A phenylalanine on one strand of the target, flanked by loops, marks the site where a 70-residue helical minibinder is modelled to sit. The target is a PPM-type phosphatase domain-containing protein from a Methanosarcinales archaeon.

Target sequence: MKIEVITVPKEGETENGDAYFVSETEERITLAVIDGIGHGRDAHLASQMAVECLEKYCDRDLDYAVRKCHETLGKTRGAVLAIACITDCEIRFSGVGNIAAMGLSAGGIGESRFTSMSGVIGRNLKVVKTFSYPYREGDTIIMHSDGIRGLNITNYDISRDLRELGEAILSDNRVDDDSTILVAR

Starting binder: NKKEEFIKIFKELLKDENLNEMDRAQAKNLIQLIMELLEEELDEEEEEDLDEFMDKVAKIIREMLERRRQ

Here is the predicted structure of the unmutated complex.
């Protein structure tokens, strides 16, 4: 699976409050986008602690990994995040907050937006759920923080080069915030 | 009520042969979640959170219906 990530801090900031995590084994691929609450140093700290947590627990059930992140970030401003774990025929997804995630079939028919629960990791987390979606070879996965807004994926040729696709989406739809897009195929 | 209406709509969507596999998985996931939440005793804040979630679900249903017609 090819994976491209484009991430930029809010205009005028040197530290990015967004982060991402990628882990690939022969049997599974784990993709995550994290948005630390706020901007600047404190948001960056929160998102980096979430990355460190996922490095340690990404091999566990997603519910468990998300709850461990919640414990870990308890003294930070908190973060929102989404995690997708891809195996042969399945995407397992757990999201907390407003990280957008979608699967797009290689045939170009329709999109499915993955469902996230409300909450903030490290601050307020009541319900953690992991959902299952079908995965087929050649499907495209897109995940992005709320620094990208108003994305209409039907305006894009999802078969194009992944880096070019991610750059186009970011350029067209970025608002003044920490902004991250992850595209995988 | 609003919750029961959503479950009825999603169950009807799951029977629709024009619903693609990604939307079918989404509909199954959302129905299961809503059924689980309906069985819980919720306080006022949790009821408001569920109402907000149901508004998101309404948007998801609208998008599925649009794709189904194409």

Every structure here, and every gain, loss or tie in binding, is a computed estimate rather than a measurement.

That phenylalanine is the target's F131, and the binder's second helix lies across it and the neighbouring S132, Y133 and P134. Each round makes substitutions in the reference, the best binder so far, which is initially the starting design.

For the E21S and N29Y variant, we'd expect much weaker binding than the reference's. In the reference, E21 packs on the target's P134 and forms a salt bridge with R136, while N29 rests on F131 and hydrogen-bonds to the S132 backbone. Serine has no charge to offer, and tyrosine may be too long to replace the amide. The variant has no reliable pose, so these explanations are inferences.

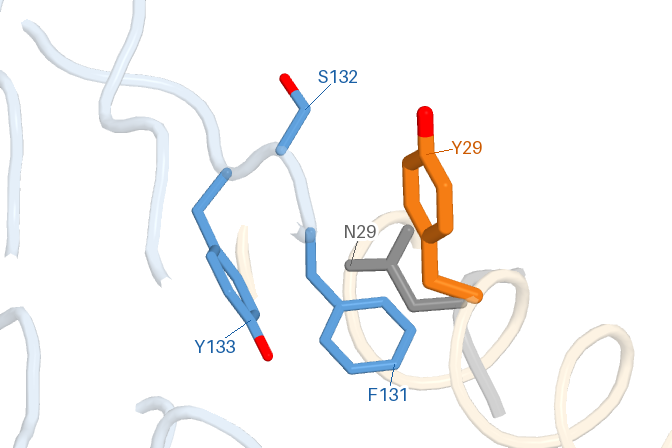
N29Y near the target's F131, S132 and Y133, with the variant laid onto the earlier design's pose (old side chain gray, new orange, target residues blue). In every panel, a dashed line is a polar contact in that particular model; the discussion ignores those that don't recur across predictions.

N29D and E63S in the binder are expected to lower affinity sharply. E63 has no steady target contact, which directs suspicion to position 29. Aspartate keeps asparagine's shape but cannot donate a hydrogen bond, and its charge may sit poorly against the target's F131 and S132 backbone.

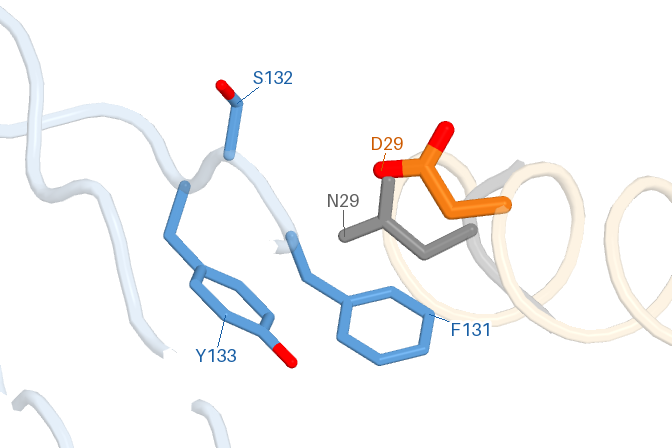
N29D beside the target's F131, S132 and Y133.

When L13I and E21G are introduced, predicted binding is weakened. Glycine cannot make the salt bridge to the target's R136, and it tends to destabilize helices. L13, in the first helix, has no steady target contact, though changing it could affect the fold.

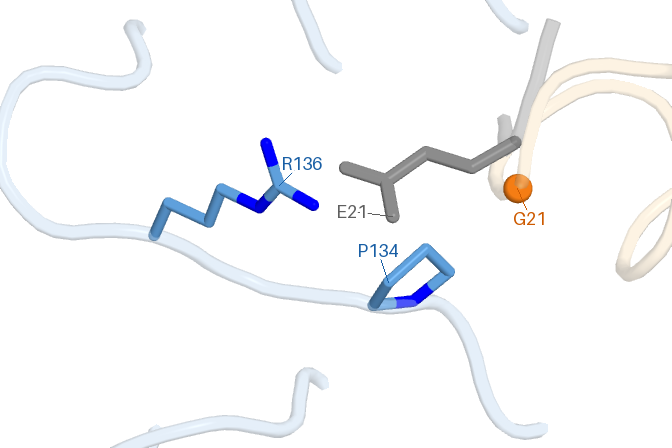
E21G with the target's P134 and R136.

Next come M22A and R67H, probably far looser than the reference. M22 packs on the target's G103, S112 and P134, a spread that alanine is too short to cover. R67 only grazes the target's E111, so the missing methionine is the likelier cause.

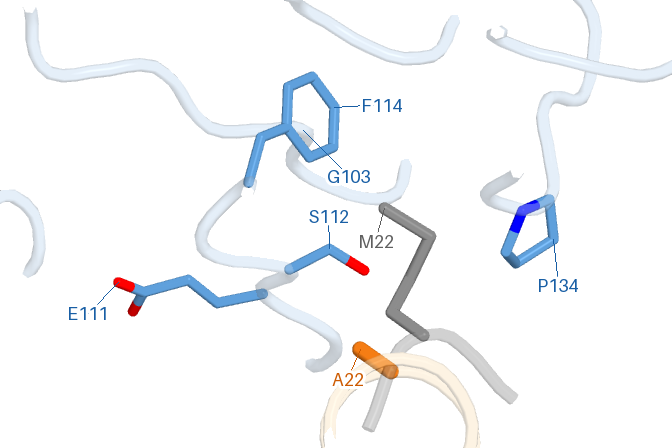
M22A among the target's G103, E111, S112, F114 and P134.

L33E with E46W gives a binder predicted to be looser. L33 lies on the target's M117 and F131, a greasy surface where burying a carboxylate should be costly. E46, in the third helix, merely brushes the target's K126, and without a dependable pose the tryptophan's role is unknown.

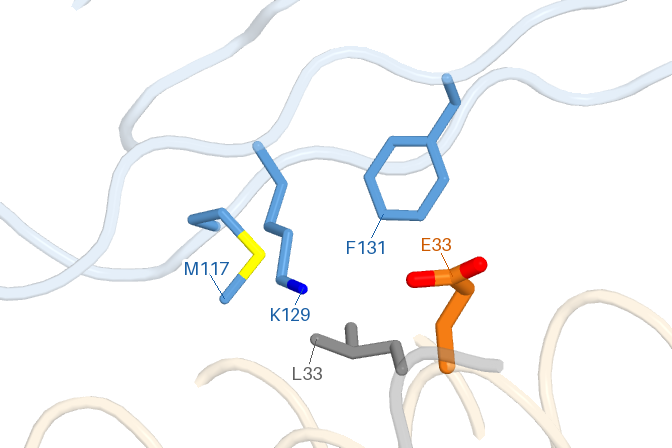
L33E near the target's M117, K129 and F131.

With L30M and L33F, predicted affinity rises greatly. F33 keeps leucine's contacts with the target's M117 and F131 and extends to V127 and K129, while residue 30 shifts from T115 to F131. Larger nonpolar side chains seem to fill this patch better, though neither is tested alone. The third helix gains contacts too: the binder's E45 meets the target's K126, E52 hydrogen-bonds to S118, and F53 reaches M117. M22 loses a backbone hydrogen bond to the target's S112, and A25 leaves Y133. This variant becomes the reference.

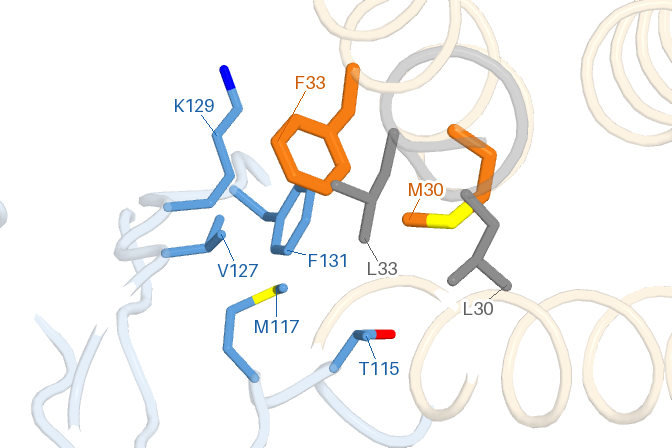
L30M and L33F with the target's T115, M117, V127, K129 and F131.

For E21A with N29G, we'd expect binding far weaker than the new reference's. Neither replacement can supply the old polar link, to the target's R136 or to the S132 backbone. Glycine also leaves no side chain to rest on F131 and may loosen the helix.

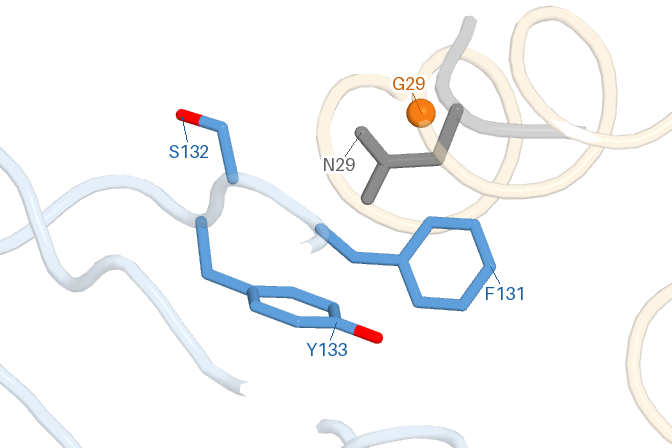
N29G near the target's F131, S132 and Y133, with the variant laid onto the earlier design's pose.

A25V and N29H are expected to cut affinity heavily. A25 sits on the target's P134, and valine, which branches close to the backbone, suits a helix less well. Histidine can donate a hydrogen bond, but its ring may not reproduce asparagine's geometry at the target's S132.

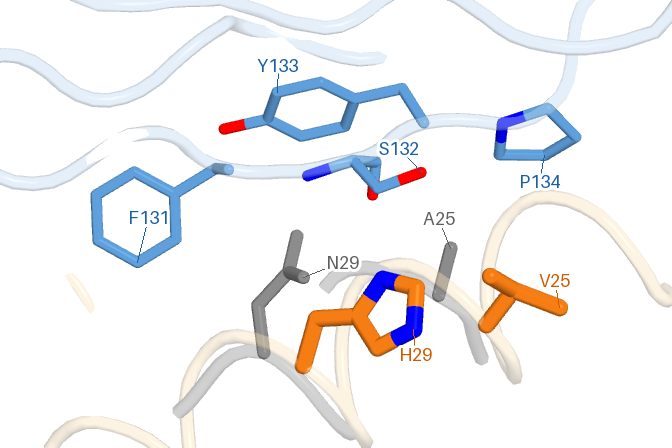
A25V and N29H beside the target's F131, S132, Y133 and P134.

When M22F and A25Y are introduced, predicted binding improves. Residue 22 gives up the target's G103, E111 and P134, keeps S112, and gains R113, F114 and Y133. Y25 spans the target's S132, Y133 and P134, where alanine touched only the proline. N29 adds packing on S132, although Q26 loses its hydrogen bond to the target's R113 backbone. The two broad rings plausibly cover more of the loop and strand, and both are carried into the new reference.

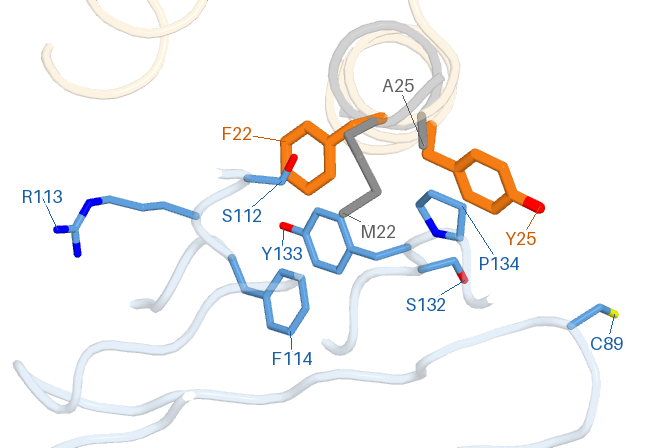
M22F and A25Y with the target's S112, R113, F114, S132, Y133 and P134.

E21G with Q26N is probably much looser than the reference. Q26 hydrogen-bonds to the target's T115 and Y133 and packs on the latter's ring. Asparagine carries the same amide one carbon closer to the backbone, perhaps out of reach, while glycine again forfeits the salt bridge to R136.

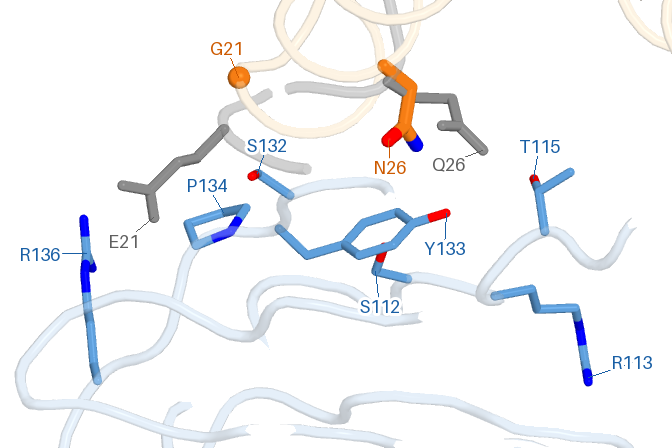
E21G and Q26N near the target's T115, Y133, P134 and R136.

Y25V and N29E together yield a far looser binder in the prediction. Valine is unlikely to cover the target's S132 to P134 as tyrosine does. Glutamate is longer than asparagine, charged, and unable to donate a hydrogen bond to the S132 backbone.

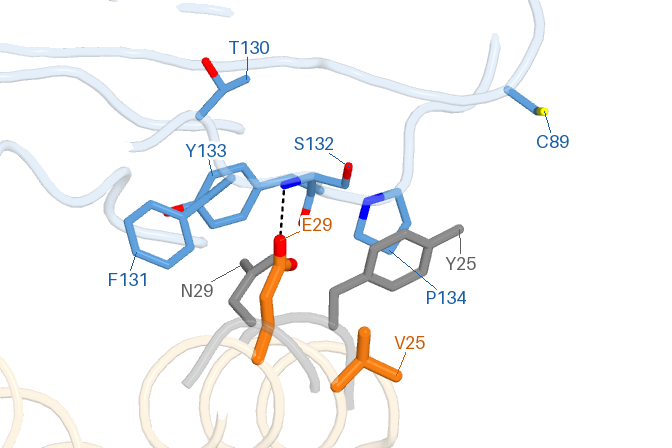
Y25V and N29E beside the target's F131, S132, Y133 and P134.

With D23N and Q26N, computed affinity falls steeply. D23 has no steady target contact, so the shortened reach from position 26 toward the target's T115 and Y133 is the simpler explanation.

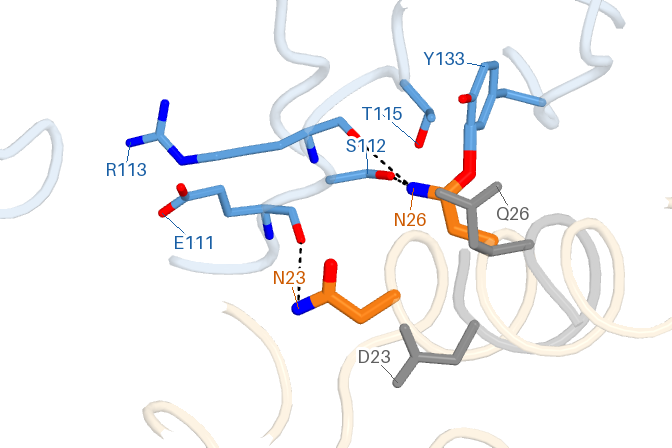
D23N and Q26N near the target's R113, T115 and Y133.

For the K3L and L50Y variant, we'd expect weaker binding than the reference's. Position 3 stays clear of the target either way. L50 packs on the target's V127, but Y50 finds no steady contact, and the binder's F53 also comes off T115. The bulky ring may disturb how the third helix sits.

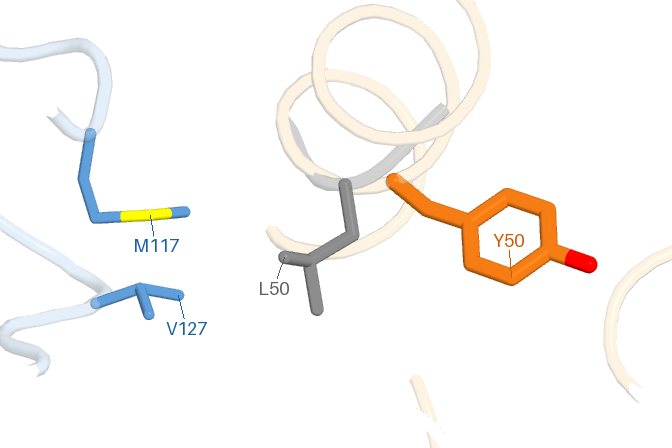
L50Y with the target's M117 and V127.

Q26N and L65V are expected to lower affinity greatly. L65 has no steady contact with the target. Q26N has now accompanied a large predicted loss with three different partners, which strongly suggests that glutamine's length matters at the target's T115 and Y133.

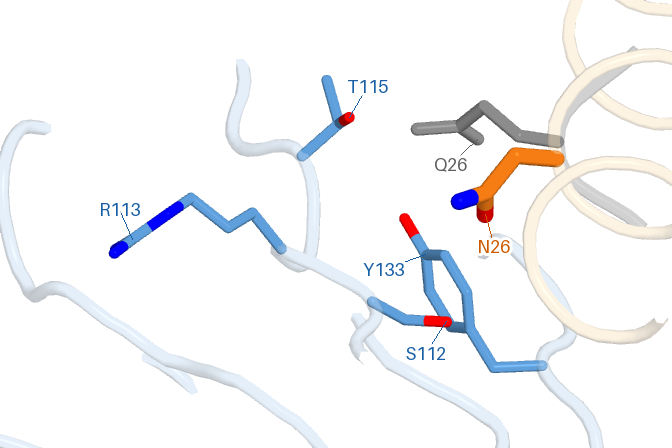
Q26N near the target's S112, R113, T115 and Y133.

When I60T and M64E are introduced, predicted binding is essentially unchanged. I60 only skims the target's T115, and T60 has no steady contact, nor does either residue at 64. The binder's E45 stops packing on the target's K126 and K56 loses its hydrogen bond to the S116 backbone, so these contacts may be peripheral. The reference stands.

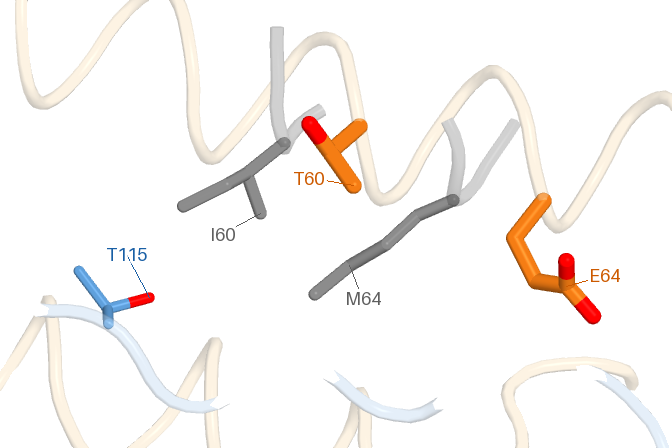
I60T and M64E with the target's T115.

Y25L with M30F is probably far looser than the reference. Leucine lacks the flat ring that lies along the target's S132 to P134, and a rigid phenylalanine may crowd F131 where flexible methionine fits. No trustworthy pose emerges to separate these possibilities.

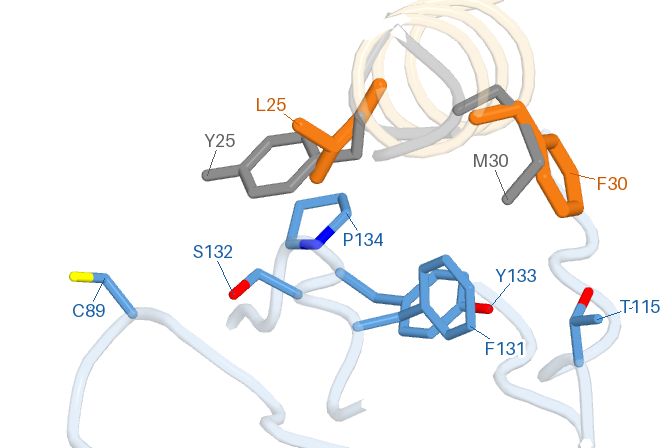
Y25L and M30F near the target's T115, F131, S132, Y133 and P134.

The best design overall carries M22F, A25Y, L30M and L33F. It has a confidently modelled interface and is predicted to bind far better than the starting design.

Final binder: NKKEEFIKIFKELLKDENLNEFDRYQAKNMIQFIMELLEEELDEEEEEDLDEFMDKVAKIIREMLERRRQ

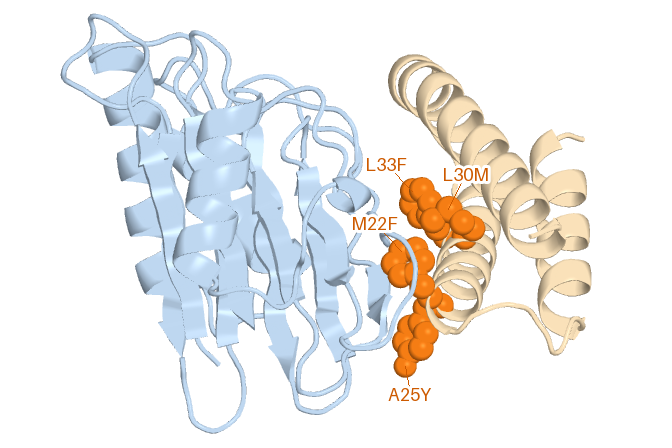
The whole final complex, with the target pale blue, the binder pale orange, and side chains that differ from the start as orange spheres.

The predictions favor a binder whose second helix carries the interface with large, mostly aromatic side chains: phenylalanine at 22 against the target's S112 to F114, tyrosine at 25 along S132 to P134, methionine at 30 on F131, and phenylalanine at 33 over M117, V127 and F131. Among these they favor keeping two amides of just the original length, Q26 for the target's T115 and Y133 and N29 for the S132 backbone. Glutamate at 21 pairs with the target's R136, and the untested E36 with K129. From the third helix, L50 and F53 add nonpolar support, while 60 and 64 appear to tolerate polar residues.

The predictions argue against removing the charge at 21, shrinking 22, 25 or 26, replacing N29, and placing an acid at 33. Rings are not welcome everywhere either, since variants carrying them at 29, 30 and 50 are predicted to bind less well. Because every substitution comes with a partner, these preferences remain inferences, firmest where they recur, as at 21, 26 and 29.